Student: What is the target, and where does the antibody Fv sit on it?

Tutor: It is a Phyllobacteriaceae protein containing a lysine-specific metallo-endopeptidase domain. The modelled site spans strands, their adjoining loops and a helical face.

Student: These are the starting sequences, numbered sequentially along each chain.

Target: MANTAIAGKNDAEWNPPVRFDHSYAGKLTVIYLPQKQVVTACAKLFSKYGVSATSSLVQRGCAAITGRTSCTVIVIDKTYALATPKAVLRHETGHCNGWAADHPN

Antibody: VH: EVQLVQSGAEVKKPGSSVKVSCKASGGTLNSPRFSWVRQAPGQGLEWMGGIFPFLGVANYAQKFQGRVTITADESTSTAYMELSSLRSEDTAVYYCAREDDDTGSLDIWGQGTLVTVSS VL: NFMLTQPHSVSESPGKTVTISCTRSSGSINRGVLYWYQQRPGSAPTTVIYRGSERPSGVPDRFSGSIDSSSNSASLTISGLKTEDEADYYCQSVDELSNIDVFGGGTKLTVL

Co-folded model of the target and the binder:
Amino acid sequence: MANTAIAGKNDAEWNPPVRFDHSYAGKLTVIYLPQKQVVTACAKLFSKYGVSATSSLVQRGCAAITGRTSCTVIVIDKTYALATPKAVLRHETGHCNGWAADHPN
Amino acid sequence: EVQLVQSGAEVKKPGSSVKVSCKASGGTLNSPRFSWVRQAPGQGLEWMGGIFPFLGVANYAQKFQGRVTITADESTSTAYMELSSLRSEDTAVYYCAREDDDTGSLDIWGQGTLVTVSS
Amino acid sequence: NFMLTQPHSVSESPGKTVTISCTRSSGSINRGVLYWYQQRPGSAPTTVIYRGSERPSGVPDRFSGSIDSSSNSASLTISGLKTEDEADYYCQSVDELSNIDVFGGGTKLTVL
Repeated sequence: MANTAIAGKNDAEWNPPVRFDHSYAGKLTVIYLPQKQVVTACAKLFSKYGVSATSSLVQRGCAAITGRTSCTVIVIDKTYALATPKAVLRHETGHCNGWAADHPN
Repeated sequence: EVQLVQSGAEVKKPGSSVKVSCKASGGTLNSPRFSWVRQAPGQGLEWMGGIFPFLGVANYAQKFQGRVTITADESTSTAYMELSSLRSEDTAVYYCAREDDDTGSLDIWGQGTLVTVSS
Repeated sequence: NFMLTQPHSVSESPGKTVTISCTRSSGSINRGVLYWYQQRPGSAPTTVIYRGSERPSGVPDRFSGSIDSSSNSASLTISGLKTEDEADYYCQSVDELSNIDVFGGGTKLTVL
């Protein structure tokens, strides 16, 4: 995936707490999609894996634990609303690492 | 419990196309991804591409980009791989394989489909 | 993308131990998506190691896997070799940025 040259102004706002902010210890599957497709793709992912969505925040990406050591994330393929794909990937990887959907500190 | 059953062997001429099917028996396309892997006689395993069936999104190894199309039909639990512009070096056994939900390894494989390309 | 390099062949006597290496050419080796497969002649491959060192159910504990980050490599070790272990062995990993799977070239194990 092409790396963006521009960090988004709000990327730090997206970062998970330090305890979840690390590489995933299993198979991380990353699917980049145009933003217009992300919401529908996330709905399909959540439906397939029985994930109760937080309902309102999948405009940029989502994550679902797909198995005991497997996690799938969907990420925008271009910067959207000042969030870069890199920042979204880091955020969603946090969910793979146990960060709850309502983003507790 | 789930078995992957592939279509039968094919003999093809150079320049033609082949479409191999892979049906999940005893279950659904319940894996995050299905892959197609080929093996030429006496050679190693070569990943061709895969598909996320619930999204219909496929991706391909660079070597096959432009010649291979992978699709899935969830209603029939069947994945397909079509390889075009066949050459003699495309003679191989073509496997479909399902990723294990927990580990991501390719742990359920079809029986393989021999495609022979000869003039 | 990266390559996974394996020795072409290894051989060893029954009861002995063999180690098969798998070296990643670029980027850091990732234990989470490092797999080993066994393929006997005429058969589809079967998984013997996942996550670099874990065994699926039914795989004997004489099969073990390890990662050496300093050499950017993985190893499959088979102790107490049996004639039934004679097979081709492949490592496999994933380029997570592109979801492209990469197989090593394969290693033929001969048990003499």

Tutor: Every structure and outcome here is computed, and none has been confirmed by experiment.

Student: Is the heavy-chain T103P mutant predicted to bind more strongly than the start?

Tutor: No, far weaker. This CDR-H3 threonine only grazes target K27 and T69, yet the mutant has no reliable pose. Proline may distort the loop's backbone.

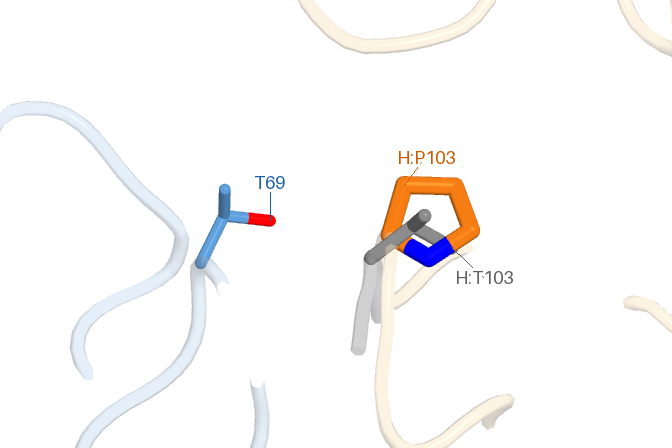
Heavy-chain T103P near target T69, with the old side chain gray, the new one orange and the target blue. In every panel, a dashed line is a polar contact in that particular model; the text counts only contacts that most of the models share.

Student: Is predicted binding preserved, improved or reduced following heavy-chain E99D+D102N?

Tutor: Reduced. The shorter D99 keeps the salt bridge to target K27. N102 still rests against target R68 but loses hydrogen bonding to the backbone there, while heavy-chain G104 gains a backbone hydrogen bond to target K27. Either replacement could be responsible.

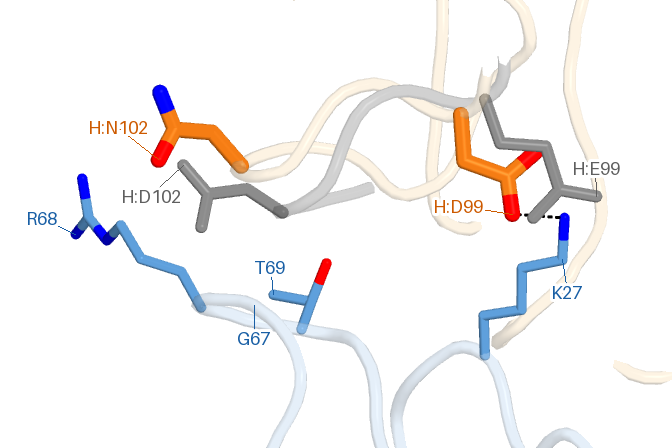
Heavy-chain E99D+D102N with target K27, R68 and T69.

Student: Is light-chain G32Y harmful or helpful to the modelled complex?

Tutor: Helpful, so it becomes the running best. The CDR-L1 glycine hardly reaches the target, whereas tyrosine lies against target A25 and G26. Hydrogen bonds around target T69 also rearrange, but the ring plausibly helps by covering a loop of small residues.

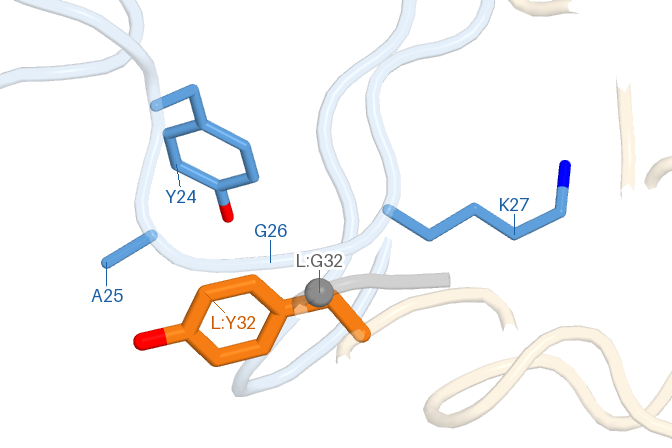
Light-chain G32Y with target A25 and G26.

Student: Is heavy-chain F54R+E99Q expected to bind more strongly than the running best?

Tutor: No, far weaker, and it cannot be placed with confidence. F54 lies against target K44, L45 and K48, where arginine would meet like charges, and glutamine removes the charge that pairs with target K27. Both may hurt.

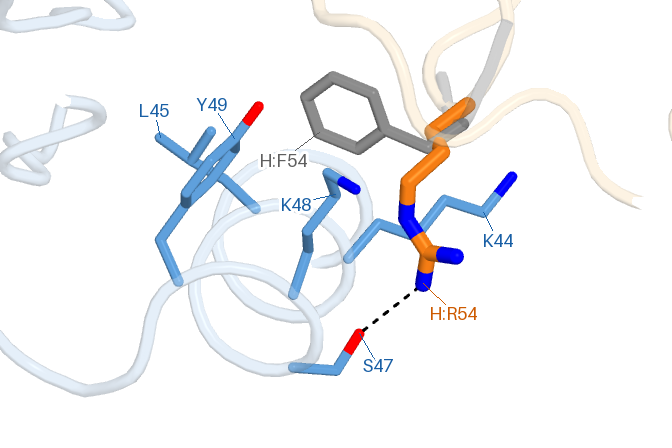
Heavy-chain F54R with target K44, L45 and K48.

Student: Does heavy-chain P32L+F54H preserve, improve or reduce predicted binding?

Tutor: It improves it, and both replacements carry forward. In CDR-H1, proline only brushes target Y49, while leucine packs against target T66. In CDR-H2, histidine retains only target K48 among phenylalanine's partners, though heavy-chain L55 picks up target L45. The added packing may explain the gain, but neither replacement is tested alone.

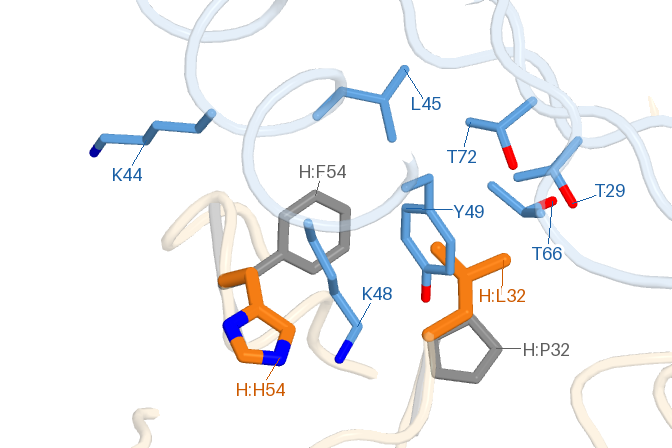
Heavy-chain P32L+F54H with target K48, Y49 and T66.

Student: Does heavy-chain F52K+H54G harm or help the predicted complex?

Tutor: It harms it greatly, leaving no dependable pose. F52 covers target T29 and I31, a strand surface probably ill suited to a buried charge, and glycine removes the ring that meets target K48.

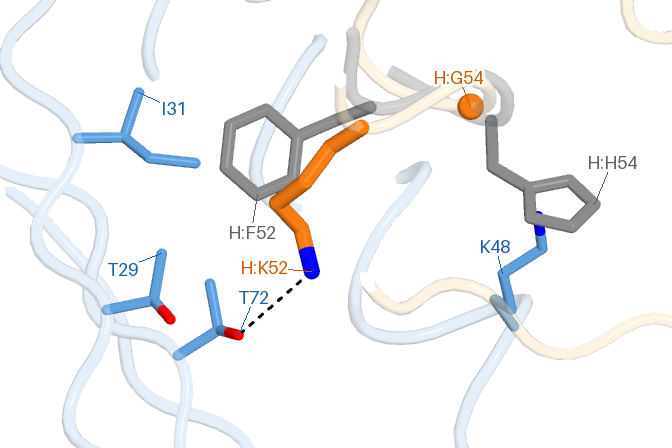
Heavy-chain F52K+H54G with target T29, I31 and K48.

Student: Is heavy-chain L32I+D101L a stronger binder in the predictions?

Tutor: No, weaker. Isoleucine still meets target T66, and position 101 keeps its backbone hydrogen bond to target S70. Heavy-chain N30 loses its backbone bond to target K48, but contacts at the replaced positions explain little.

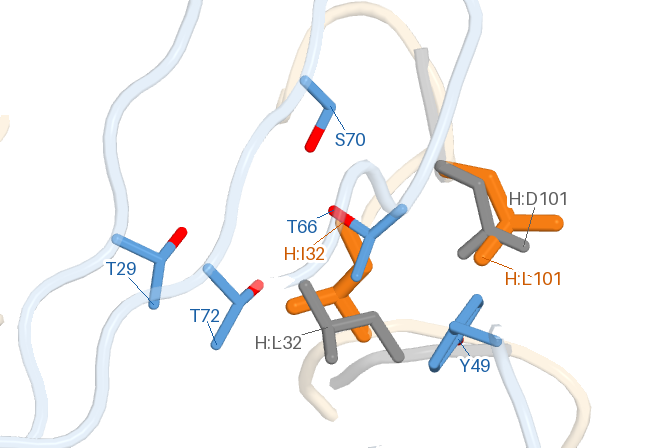
Heavy-chain L32I+D101L with target T66 and S70.

Student: What happens to computed binding with heavy-chain D101Y + light-chain R51V?

Tutor: It is sharply reduced, with no trustworthy pose. In the running best, D101 bonds through its backbone to target S70, and R51 both touches and hydrogen-bonds to target T69. Valine's side chain cannot make that bond and tyrosine adds bulk, but this pair cannot separate the effects.

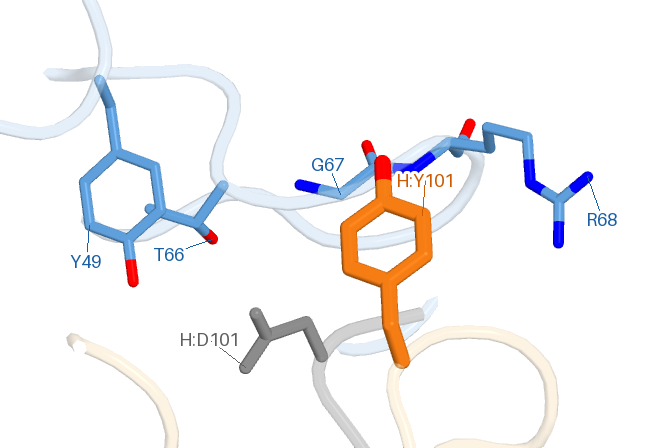
Heavy-chain D101Y laid onto the earlier design's pose, with target Y49, T66 and G67.

Student: Is heavy-chain D101Y alone predicted to be harmful or helpful?

Tutor: Very harmful, even without the light-chain replacement. Tyrosine keeps the backbone bond to target S70 and adds packing against target T66 and G67. However, heavy-chain N30, L32 and L55 lose contact with target K48, T66 and K44, respectively. The ring may displace its neighbours, or the lost charge may matter.

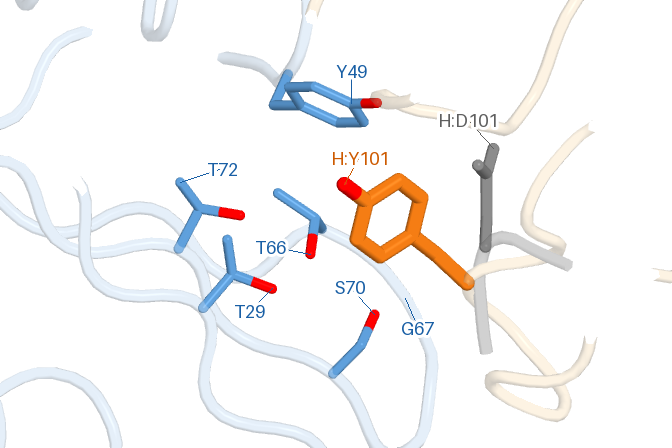
Heavy-chain D101Y with target T66, G67 and S70.

Student: Is heavy-chain N30G+D102E modelled as a stronger binder than the running best?

Tutor: No, weaker. Glycine gives up the backbone bond to target K48, although heavy-chain S31 gains one to target Y49. Glutamate spreads across target G67, R68 and T69 but lacks aspartate's salt bridge to R68. Either loss might contribute.

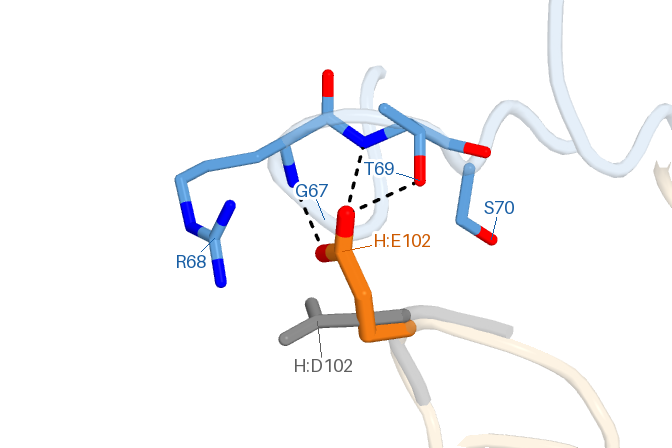
Heavy-chain D102E with target G67, R68 and T69.

Student: Is expected binding preserved, improved or reduced after heavy-chain T103W?

Tutor: Preserved, and the running best keeps threonine. Tryptophan settles against target R68 and T69, where threonine makes little contact. There seems to be room for bulk, but no clear reward.

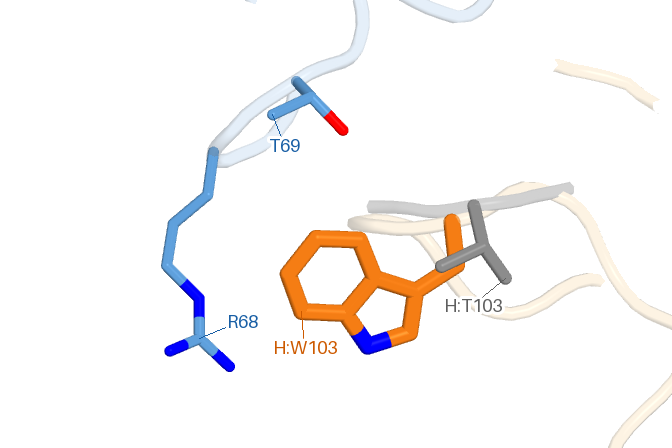
Heavy-chain T103W with target R68 and T69.

Student: Is heavy-chain H54F + light-chain E96S harmful or helpful to the computed complex?

Tutor: Helpful, and both join the running best. Phenylalanine regains target K44 and L45 alongside K48, plausibly suiting the leucine and the lysines' hydrocarbon stems. Heavy-chain D101 gains a hydrogen bond to target Y49, while heavy-chain L32 leaves target T66. Light-chain position 96 only skims target L28 and V30 before and after, so its share is unclear.

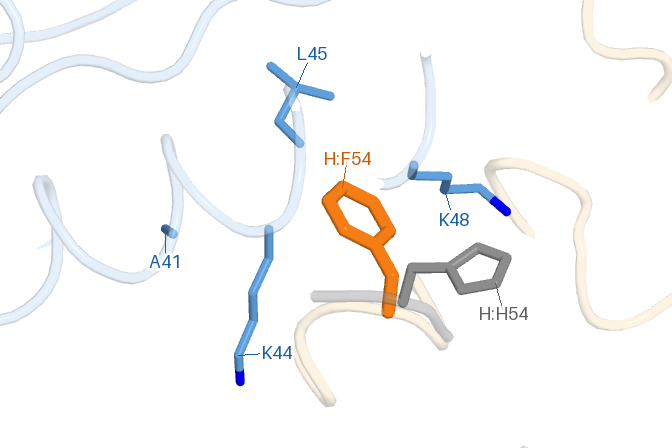
Heavy-chain H54F with target K44, L45 and K48.

Student: Is heavy-chain D102P + light-chain Y35F predicted to bind more strongly?

Tutor: No, about equally, so neither is kept. Proline gives up aspartate's salt bridge and hydrogen bonds at target R68 and T69, and F35 loses tyrosine's faint contact with target K27. New packing of heavy-chain D101 against target Y49 and light-chain L97 against target V30 may compensate.

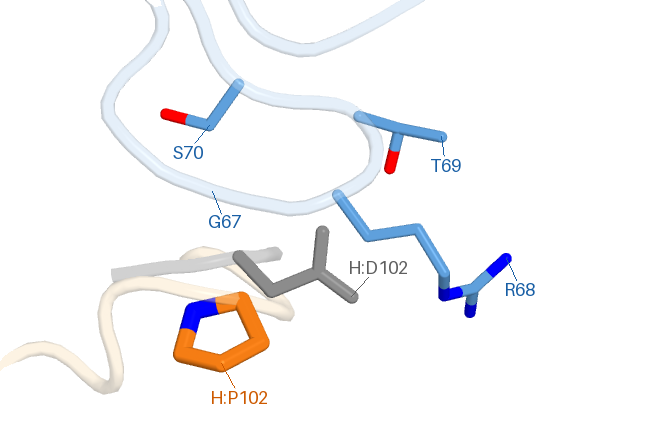
Heavy-chain D102P with target R68 and T69.

Student: How does predicted binding respond to heavy-chain F54H + light-chain R51F?

Tutor: It is reduced. Histidine hydrogen-bonds to target S47 and the K44 backbone but leaves L45, and heavy-chain L55 shifts away from target I31 and A41. F51 touches target G26, K27 and T69 without arginine's hydrogen bond. The new contacts apparently fail to repay those lost.

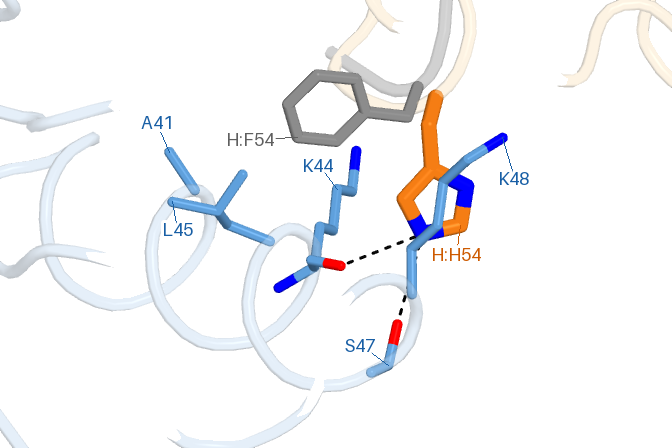
Heavy-chain F54H with target K44, S47 and K48.

Student: Does heavy-chain L32Y + light-chain V33Y harm or help the modelled complex?

Tutor: It harms it badly. The heavy-chain tyrosine keeps target Y49 and adds hydrogen bonds to target T29 and T72, while the light-chain one extends from target K27 to G26. But light-chain Y32 loses target A25, heavy-chain L55 loses target I31, and light-chain R51 nears the like charge of target R68. Crowding is a possible cause.

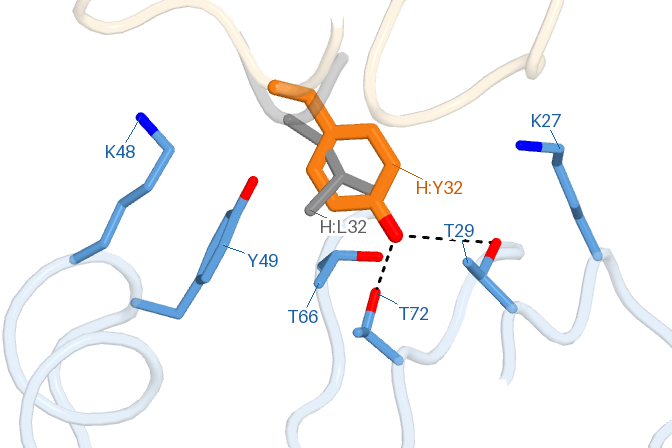
Heavy-chain L32Y with target T29, Y49 and T72.

Student: Is heavy-chain F54S + light-chain Y32L expected to bind more strongly than the running best?

Tutor: No, weaker. Serine scarcely reaches the target helix that phenylalanine covers, while leucine maintains the packing against target A25 and G26. That points toward the serine without isolating it.

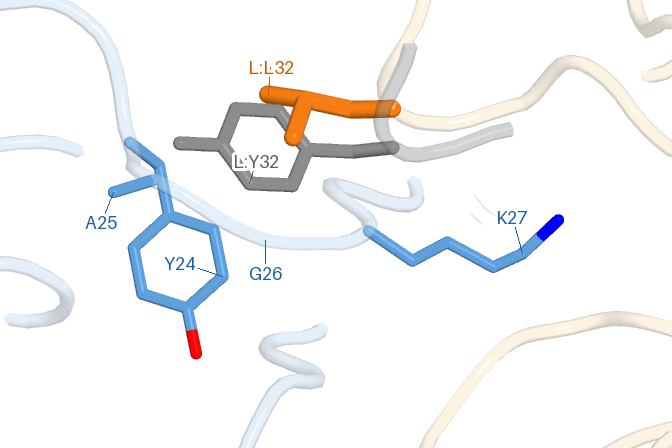
Light-chain Y32L with target A25 and G26.

Student: Which design is best overall?

Tutor: The one carrying heavy-chain P32L and light-chain G32Y+E96S, with heavy-chain F54 restored. Its predicted binding is far better than the start's, and its interface is confidently modelled.

Its sequence is: VH: EVQLVQSGAEVKKPGSSVKVSCKASGGTLNSLRFSWVRQAPGQGLEWMGGIFPFLGVANYAQKFQGRVTITADESTSTAYMELSSLRSEDTAVYYCAREDDDTGSLDIWGQGTLVTVSS VL: NFMLTQPHSVSESPGKTVTISCTRSSGSINRYVLYWYQQRPGSAPTTVIYRGSERPSGVPDRFSGSIDSSSNSASLTISGLKTEDEADYYCQSVDSLSNIDVFGGGTKLTVL

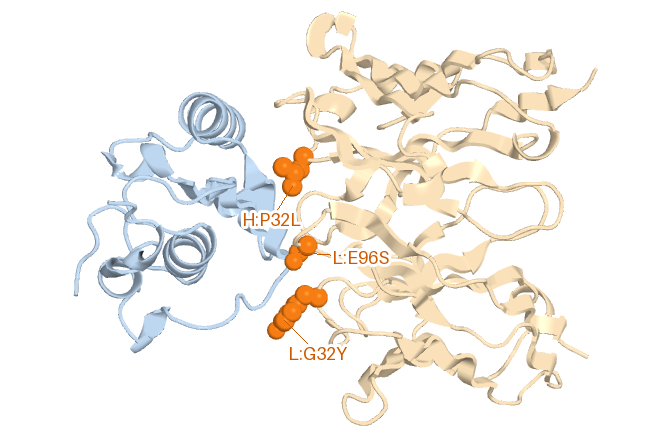
The final complex, with the target pale blue, the binder pale orange and side chains that differ from the start as orange spheres.

Student: What does this target want from a binder?

Tutor: The predictions favor hydrophobic heavy-chain side chains on the target's strand and helix: F52 against T29 and I31, F54 against K44, L45 and K48, L55 against I31, A41 and K44, and L32 against Y49. They also favor covering target A25 and G26 with light-chain Y32, the only gain traced to a single replacement.

The favored design keeps polar partners too: heavy-chain E99 for target K27, heavy-chain D101 for target Y49 and S70, and light-chain R51 for target T69. Heavy-chain D102 pairs with target R68, though proline is tolerated there in one paired mutant.

The predictions argue against proline at heavy-chain 103 and tyrosine at heavy-chain 101. Less certainly, since the replacements come in pairs, they disfavor positive or tiny side chains in place of the CDR-H2 phenylalanines, and tyrosines at heavy-chain 32 and light-chain 33 together. Added bulk appears most costly where it dislodges neighbouring contacts.